The starting design is a helical minibinder of 80 residues that lies against the damage-inducible protein DinB from Chloroflexota, using its first and third helices.

Target sequence: MTKNAALSEFFRYNRWANLRLIEDCSRLSEAQLDLRANTASRSVRELFAHLVGSQLTFILRTKGRQHEGEGRVVDPWPGLPTIRELAAASSDELIAIAASLTDEESVDLPYEGKTYRYPRSFFLLHAFEHGMEHRTEIKVTLAQAGVETPDLDGWFYSEAAGFGREVG

Starting design: MKSIFELIYEYMVKKQKKMSPSARKFAEKYIKEVLEIMEKGDNSPESLFKVIQIMQRFLRLYVLSKINFDDDIILRFDED

Structure prediction before any mutation:
């Protein structure tokens, strides 16, 4: 598997995990969407908005952009059907960026009067890791309240995606 | 350019420093597992899915540590 193929597969997993969790959580009540692990934590609702908003932000950053209108915050809360649509579209874009990435590609980002140069792969990695972290937070928050969520294990993904099959 | 497994390894080391001492101890095994995959240079689908699994378990420890769960609770969630 090439480097671009491996990176693209991480983002195909990311898309699958996002949609599987969002679709299962469409059954949650408004009260369950407002659950928090503690008073300092985001609610499930806020975590879903942040999950998608962060994907949009990282997509912009791979293009050398910041603070463009729609990239940072999904607000006001648009409901899980819209969150799912945004997650699917932004996850597809991350797959496309990963598939087209060439070595040595960098972007310049302005910050506080200075310009910083980052490899584009840095923002893709951040997007992937942020997605895992926040999906994990959603699952822990719901588990704390006794609400089960689907298995997002990489091995289960591999079976769902058809990588393993019986031979002989 | 660094491999994706090398970048993931570096990320996990950075996150480990932000964990509680207990969670950090348990995170060491996951960091070692990614290092072993990285050193083999194996980019097979099997290695990729293993890394995803390891990251999920590692980030569970990180999340539990961040929300101040005690060590007994962290251990129970790690066994899932």
């Amino acid at each position: 598997m090439t480097k671009n193929a491996a990176l693209s597969e991480f983002f195909r997993y990311n898309r699958w995990a996002n949609l599987r969790l969002i679709e299962d959580c469409s059954r949650l009540s408004e009260a369950q969407l407002d659950l928090r692990a503690n008073t300092a934590s985001r609610s499930v609702r806020e975590l879903f908005a942040h999950l998608v908003g962060s994907q949009l932000t990282f997509i912009l950053r791979t293009k050398g952009r910041q603070h463009e209108g729609e990239g940072r915050v999904v607000d006001p809360w648009p409901g899980l059907p819209t969150i799912r649509e945004l997650a699917a579209a932004s996850s597809d874009e991350l797959i496309a960026i990963a598939a087209s990435l060439t070595d040595e590609e960098s972007v310049d980002l302005p910050y506080e009067g200075k310009t910083y140069r980052y490899p584009r792969s840095f923002f893709l990695l951040h997007a992937f890791e942020h997605g895992m972290e926040h999906r994990t937070e959603i699952k822990v928050t719901l588990a704390q309240a006794g609400v089960e969520t689907p298995d997002l294990d990489g091995w289960f993904y591999s079976e769902a995606a058809g990588f393993g099959r019986e031979v002989g | 350019m660094k491999s994706i497994f090398e970048l993931i390894y570096e990320y996990m080391v950075k996150k480990q420093k932000k964990m509680s001492p207990s969670a950090r101890k348990f995170a060491e095994k996951y960091i070692k597992e990614v290092l072993e995959i990285m050193e083999k240079g194996d980019n097979s689908p099997e290695s990729l899915f293993k890394v995803i699994q390891i990251m999920q378990r590692f980030l569970r420890l990180y999340v539990l540590s961040k929300i101040n769960f005690d060590d007994d609770i962290i251990l129970r969630f790690d066994e899932d």

The binder's third helix supplies most of the interface. Near its beginning, Leu48 and Ile52 pack on the target's Phe10. In the middle, Met55 and Leu59 rest on the target's Met132, and Gln56 hydrogen-bonds to the target's Tyr13. Farther along, Val63 meets the target's Thr136 and Val140, and Lys66 pairs with the target's Glu133 and Glu137. The first helix adds more packing on Phe10 and a salt bridge from its Lys15 to Glu133.

Each trial alters the working design, the best one found up to that point. All structures and effects described here are predictions from a model, and none has been checked by experiment.

The first trial, Met55→Arg, is predicted to destabilize the complex severely. The methionine lies against the target's Phe128, Glu129 and Met132, and with arginine the model finds no reliable placement for the binder. A nearby glutamate might seem a natural partner, but the likely cost of burying a charge beside two hydrophobic residues appears to dominate.

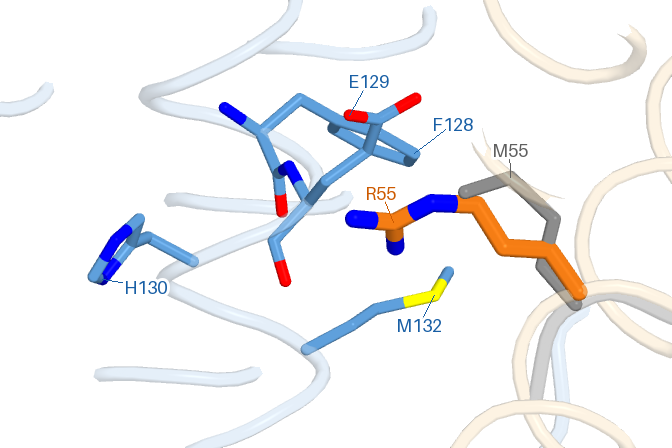
Met55→Arg laid onto the earlier design's pose near the target's Phe128, Glu129 and Met132, with the old side chain gray, the new one orange and target residues blue. Each close-up shows one of several predicted models, with close polar atoms joined by dashes; the text goes by what most predictions agree on, which may be fewer bonds.

Val63→Ala is predicted to destabilize the complex. Valine touches the target's Thr136, Glu137 and Val140, whereas alanine reaches only Val140. The binder's Tyr62 and Lys66 also lose their hold on the target's Glu133. Despite a few new contacts earlier in the helix, the branched side chain seems needed to keep this stretch seated.

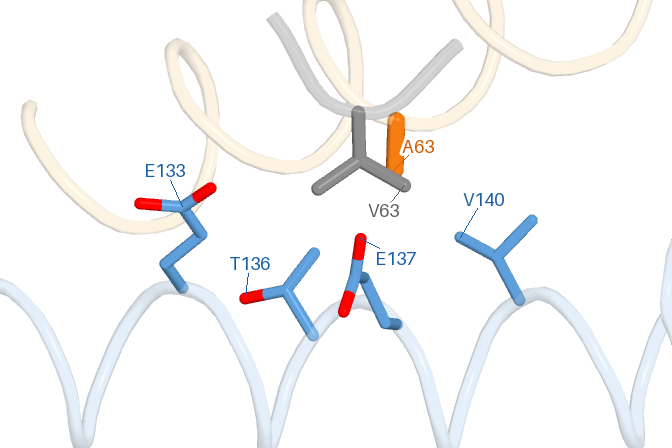
Val63→Ala with the target's Thr136, Glu137 and Val140.

With Ile67→Leu, the prediction is a more stable complex. Both residues pack on the target's Ala37 and make a backbone hydrogen bond to its Asn38. The difference appears nearby, where the binder's Phe69 gains contact with the target's Val140. Moving the branch one carbon outward may let the end of the helix settle more closely. Leu67 enters the working design.

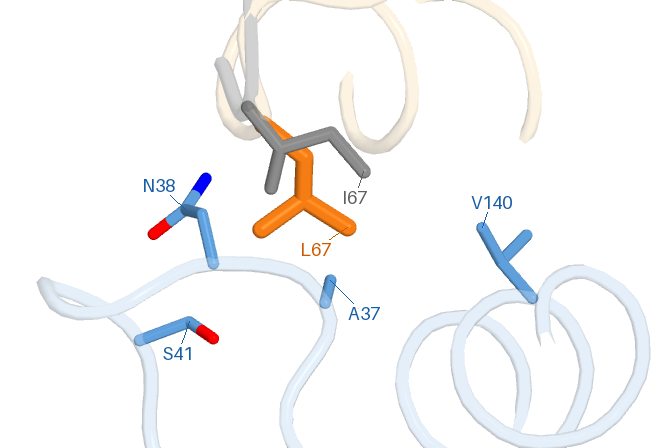
Ile67→Leu beside the target's Ala37, Asn38 and Val140.

The combination Leu59→Gln/Val63→Thr/Leu64→Ile/Lys66→Ala is predicted to destabilize the complex greatly. Gln59 still touches the target's Met132 and adds Glu133, and Thr63 keeps the valine's partners, but both put polar groups where there was hydrocarbon. Ile64 loses the target's Val140, and Ala66 gives up the salt bridges to Glu133 and Glu137. Any of these could be costly, and the trial cannot separate them.

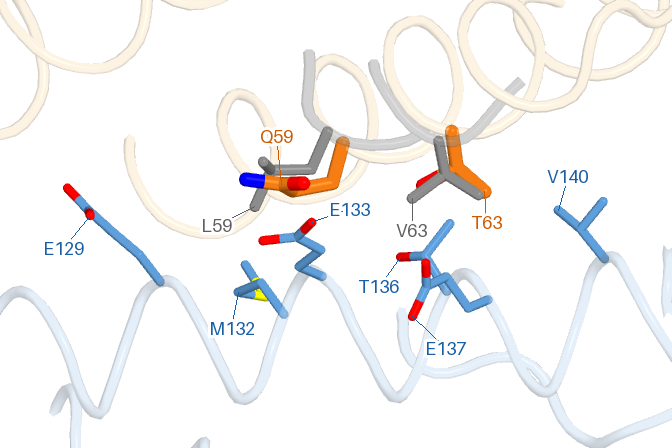
Val63→Thr and Leu59→Gln facing the target's Met132, Glu133, Thr136 and Val140.

A large predicted destabilization follows Leu48→Glu. The leucine packs among the target's Met1, Ala6, Glu9 and Phe10, and the glutamate retains only Ala6 and Phe10. A carboxylate here would have to shed water against a nonpolar surface while sitting close to the like charge of Glu9, which probably explains the penalty.

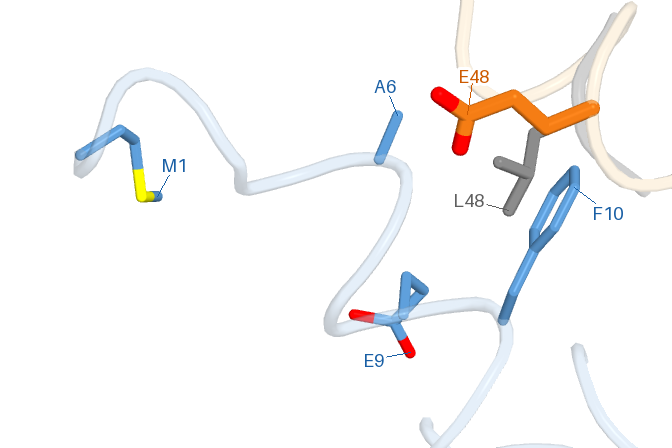
Leu48→Glu among the target's Met1, Ala6, Glu9 and Phe10.

Leu48→Ala leaves the predicted stability about the same. Alanine no longer reaches the target's Met1 but keeps Ala6, Glu9 and Phe10, and the binder's Phe5 picks up contacts with Ala6 and Phe10, perhaps compensating. This suggests that the glutamate's problem was its charge more than the loss of leucine's bulk. The working design keeps Leu48.

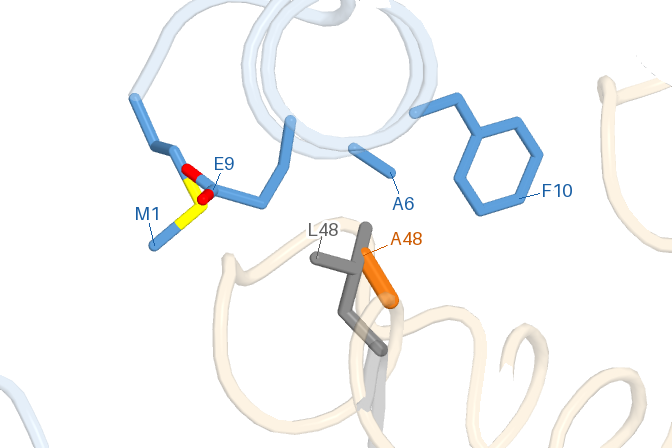
Leu48→Ala with the target's Met1, Ala6, Glu9 and Phe10.

Together, Phe5→Tyr/Asn43→Asp/Met55→Trp/Tyr62→His are predicted to destabilize the complex. Several contacts look like gains: Asp43 hydrogen-bonds to the backbone of the target's Met1, Trp55 extends to its Leu125, and His62 hydrogen-bonds to its Glu133. Position 5 has no steady contact before or after, while the binder's Gln56 loses its packing on the target's Met132. The bulky tryptophan may disturb its neighbor, but the contacts do not identify a cause.

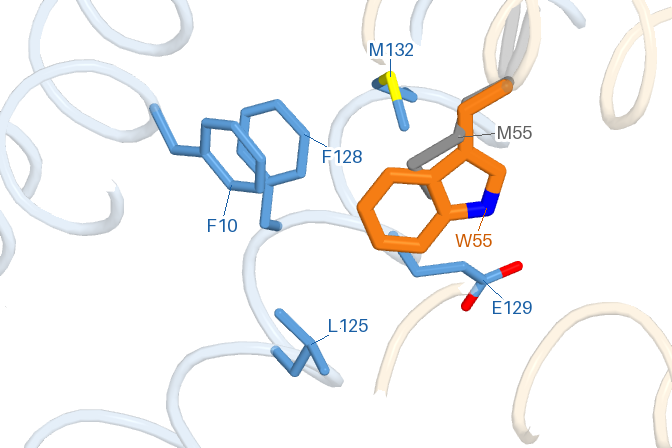
Met55→Trp against the target's Leu125, Phe128, Glu129 and Met132.

For Tyr62→Leu, the model predicts a less stable complex. The tyrosine packs on the target's Glu133, which the shorter leucine only grazes, and the salt bridge from the binder's Lys15 to that glutamate disappears. Leucine seems to offer Glu133 neither enough reach nor a complementary charge.

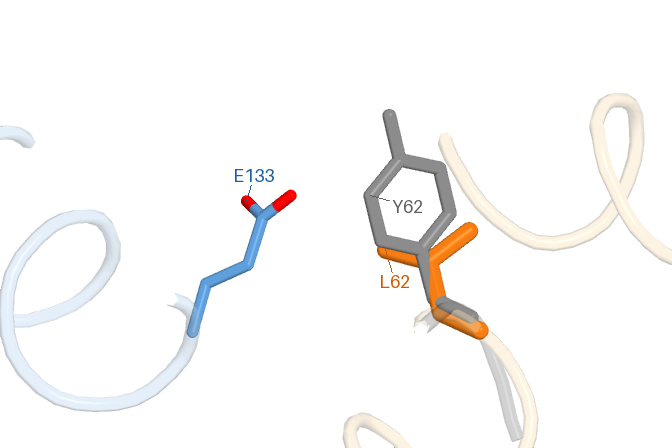
Tyr62→Leu next to the target's Glu133.

Tyr62→Gln is predicted to destabilize the complex markedly. Glutamine could in principle hydrogen-bond to the target's Glu133, yet it too makes only marginal contact. The Lys15 salt bridge is again lost, as is the packing of the binder's Phe49 on the target's Glu9. Polarity alone evidently does not replace the ring, though the contacts leave it unclear why glutamine fares so poorly.

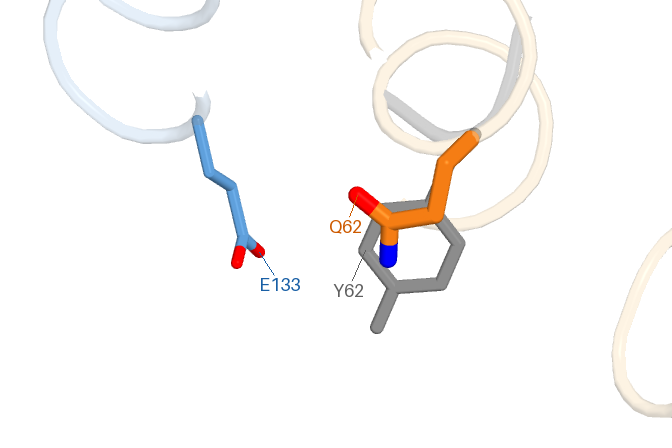
Tyr62→Gln next to the target's Glu133.

Although it preserves the charge, Lys15→Arg is predicted to destabilize the complex. Arginine keeps the salt bridge to the target's Glu133, and the binder's Tyr11 and Leu59 gain contacts with the same residue. The only loss is distant, between the binder's Phe49 and the target's Glu9. These changes offer no clear explanation, and the working design retains lysine.

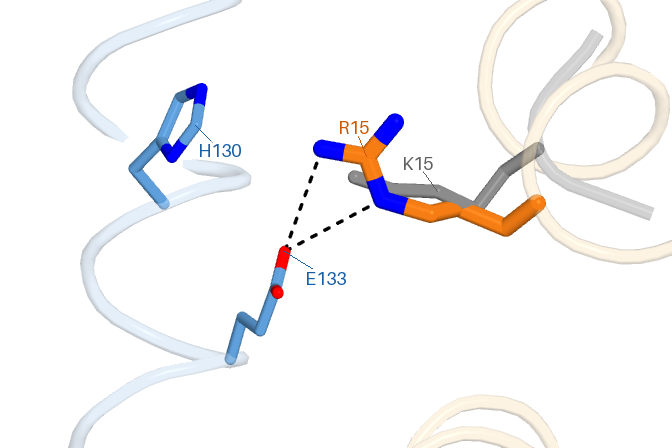
Lys15→Arg near the target's His130 and Glu133.

Ile4→Arg/Leu7→Met/Ile52→Ser/Phe69→Arg brings a severe predicted destabilization, and the binder can no longer be placed with confidence. In the working design, Ile4 and Ile52 both cover the target's Phe10, the binder's Leu7 rests on the target's Leu125, and Phe69 lies against its Val140 and Gln144. Making three of these hydrophobic residues charged or polar plausibly undermines both ends of the interface, although no one substitution can be blamed.

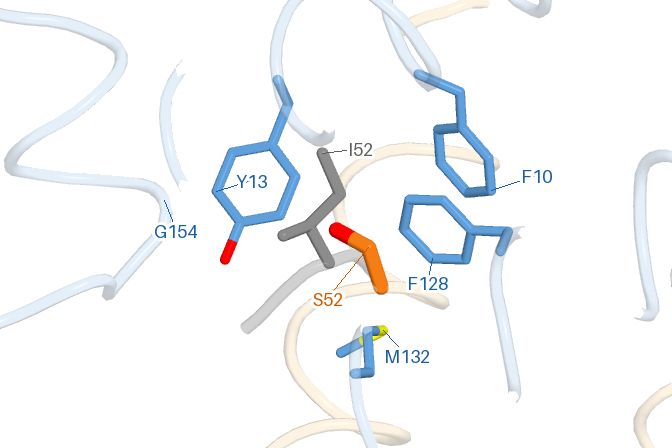
Ile52→Ser with the target's Phe10, Tyr13 and Gly154.

Leu59→Met is predicted to stabilize the complex substantially. Leucine packs only on the target's Met132, while methionine also reaches Glu133. Its longer, unbranched chain probably follows this surface more closely while staying nonpolar. The binder's Phe5 regains contact with the target's Phe10. The Lys15 salt bridge is lost, so that pairing appears dispensable, and its loss alone is unlikely to explain the results at position 62. Met59 is carried forward.

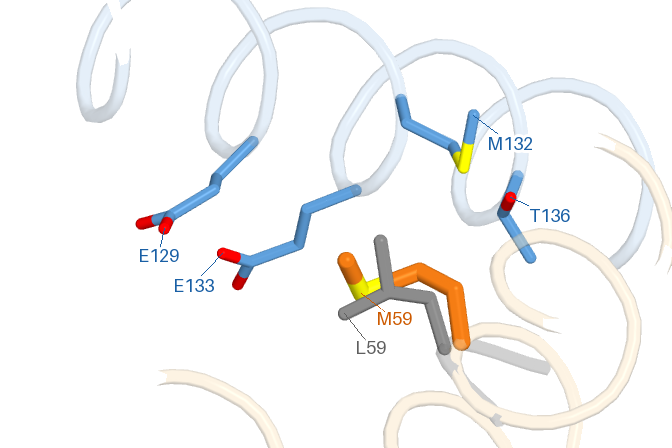
Leu59→Met over the target's Glu129, Met132, Glu133 and Thr136.

Gln56→Asp lowers the predicted stability of the complex. The glutamine hydrogen-bonds to the target's Tyr13 and to the backbone of Leu152 and Gly154, and it packs on Met132 and Asp153. Aspartate loses this network, making only faint contact with Met132 and Thr136. It is one carbon shorter, cannot donate hydrogen bonds and brings a negative charge near Asp153, all likely disadvantages.

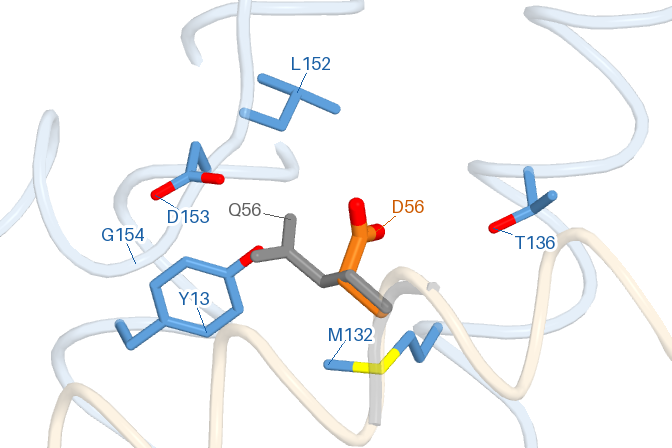
Gln56→Asp among the target's Tyr13, Met132, Leu152, Asp153 and Gly154.

Pro45→Tyr has no appreciable effect on predicted stability. At the start of the third helix, tyrosine keeps the proline's contacts with the target's Met1 and Phe163 and adds Glu9. This edge of the interface seems to have room for a ring without rewarding it, and proline stays.

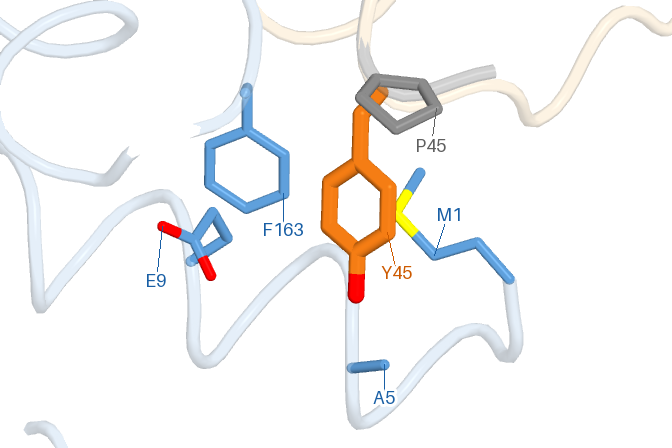
Pro45→Tyr near the target's Met1, Glu9 and Phe163.

At the binder's N-terminus, Met1→Ala is predicted to destabilize the complex. The methionine packs on the target's Lys3, Leu101 and Asp103, and its backbone hydrogen-bonds to Lys3 and Asp103. Alanine makes no lasting contact, and in the first helix Phe5 and Leu7 lose the target's Phe10 and Leu125, respectively. The terminus may act as a tether that a methyl group cannot maintain.

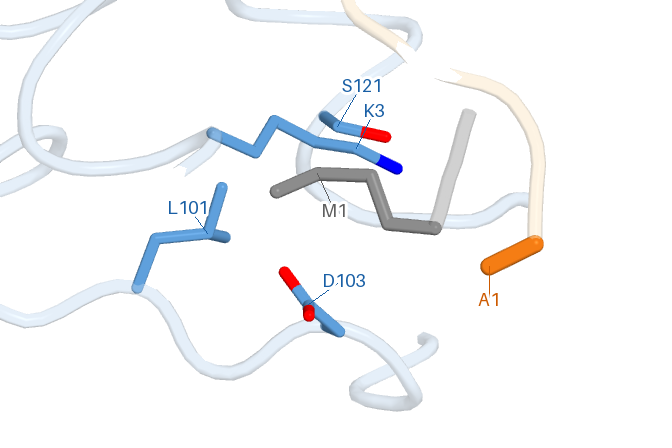
The binder's Met1→Ala beside the target's Lys3, Leu101 and Asp103.

The set Leu48→Ile/Gln53→Ser/Tyr62→Lys/Asp80→Arg is predicted to stabilize the complex. Ile48 touches the target's Ala6, Glu9 and Phe10 and also its Met1, which leucine had ceased to reach. Ser53 keeps the hydrogen bond to the target's Asp153 and adds one to the backbone of Gly154. Lys62 replaces ring packing on the target's Glu133 with a salt bridge, which neither leucine nor glutamine could provide. Position 80 has no steady contact in either form.

Elsewhere, the binder's Tyr11 and Asn43 gain hydrogen bonds to the target's Glu129 and Met1 backbone, respectively, while Leu67 loses its bond to the target's Asn38. The credit belongs to the group, and all four substitutions join the working design.

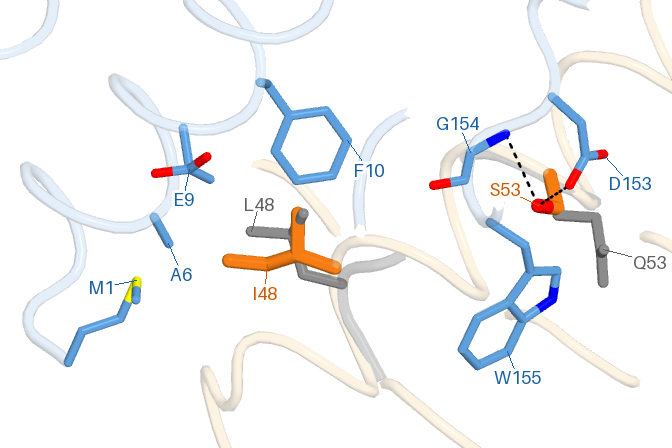
Leu48→Ile and Gln53→Ser with the target's Met1, Ala6, Phe10, Asp153 and Gly154.

With Met1→Ser in the binder, predicted stability is essentially unchanged. Serine gives up packing on the target's Lys3, Leu101 and Ser121, but it hydrogen-bonds to Lys3 and Asp103 and still lies against Asp103. Alanine was tried in an earlier design, yet the comparison suggests that either packing or polar bonds can hold the terminus. Methionine remains.

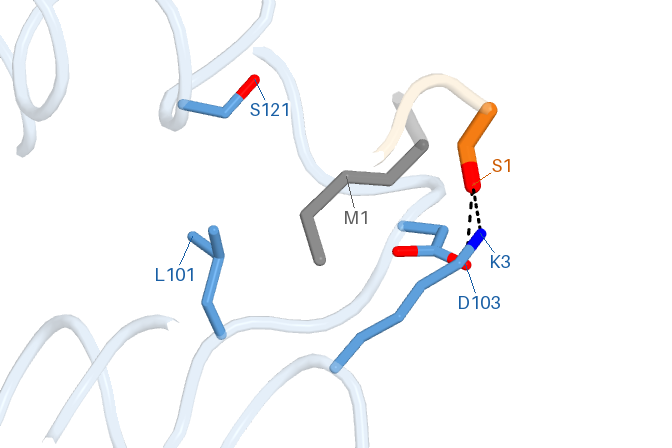
The binder's Met1→Ser beside the target's Lys3, Leu101, Asp103 and Ser121.

Ile48→Phe is predicted to destabilize the complex. The ring keeps the target's Glu9 and Phe10 and reaches Tyr157, but leaves Met1 and Ala6. The recently gained hydrogen bonds from the binder's Tyr11 and Asn43 also disappear. A site that accepts alanine, leucine and isoleucine may be too tight for an aromatic ring.

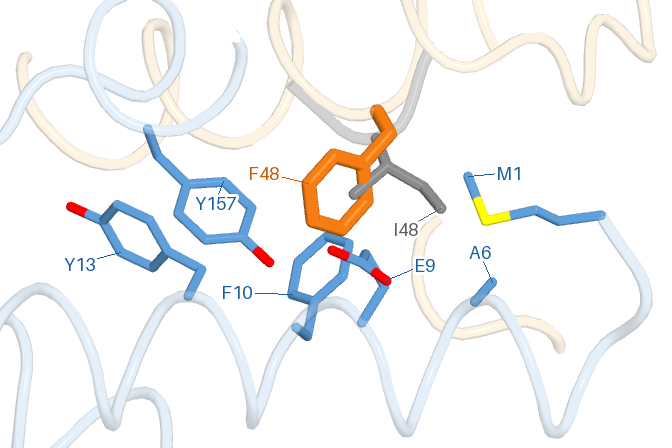
Ile48→Phe among the target's Met1, Ala6, Glu9, Phe10 and Tyr157.

The best design overall carries Leu48→Ile/Gln53→Ser/Leu59→Met/Tyr62→Lys/Ile67→Leu/Asp80→Arg. Its complex is predicted to be far more stable than that of the starting design, and its interface is modelled with confidence.

Final design: MKSIFELIYEYMVKKQKKMSPSARKFAEKYIKEVLEIMEKGDNSPESIFKVISIMQRFMRLKVLSKLNFDDDIILRFDER

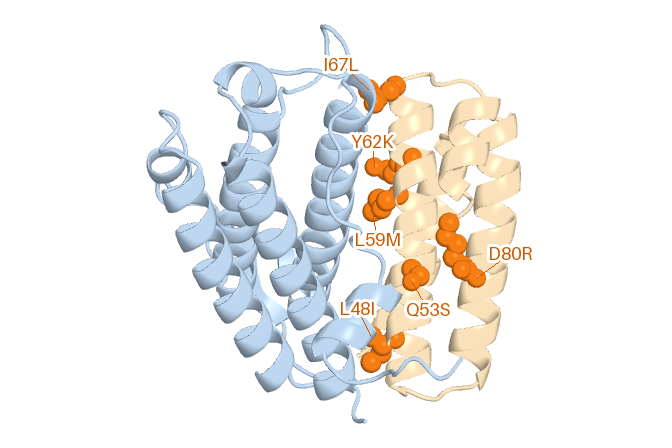
The whole final complex, with the target pale blue, the binder pale orange and the side chains that differ from the start as orange spheres.

For this target, the predictions favor a nonpolar stripe along the binder's third helix, supported by the first. Around the target's Phe10, that means a small or medium aliphatic residue at binder position 48, with hydrophobic neighbors at 4 and 52, though these two were changed only within a group. Over the target's Met132, flexible methionines suit positions 55 and 59. Valine at 63 and leucine at 67 seat the far end against the target's Val140 and Ala37.

The favored polar residues have specific partners. Gln56 reaches the target's Tyr13 and the backbone around Asp153, and the binder's first residue holds on near the target's Lys3 and Asp103 as either methionine or serine. The best design also has Ser53 bonded to Asp153 and lysines at 62 and 66 facing the target's Glu133 and Glu137, although their separate contributions are unresolved.

The predictions disfavor charge within the stripe, as with Glu48 or Arg55, and an aromatic ring at 48. They also go against side chains that fall short of their partners, such as alanine at 1 or 63, aspartate at 56, and leucine or glutamine at 62. Extra contacts alone, as with Arg15 or Tyr45, bring no predicted benefit.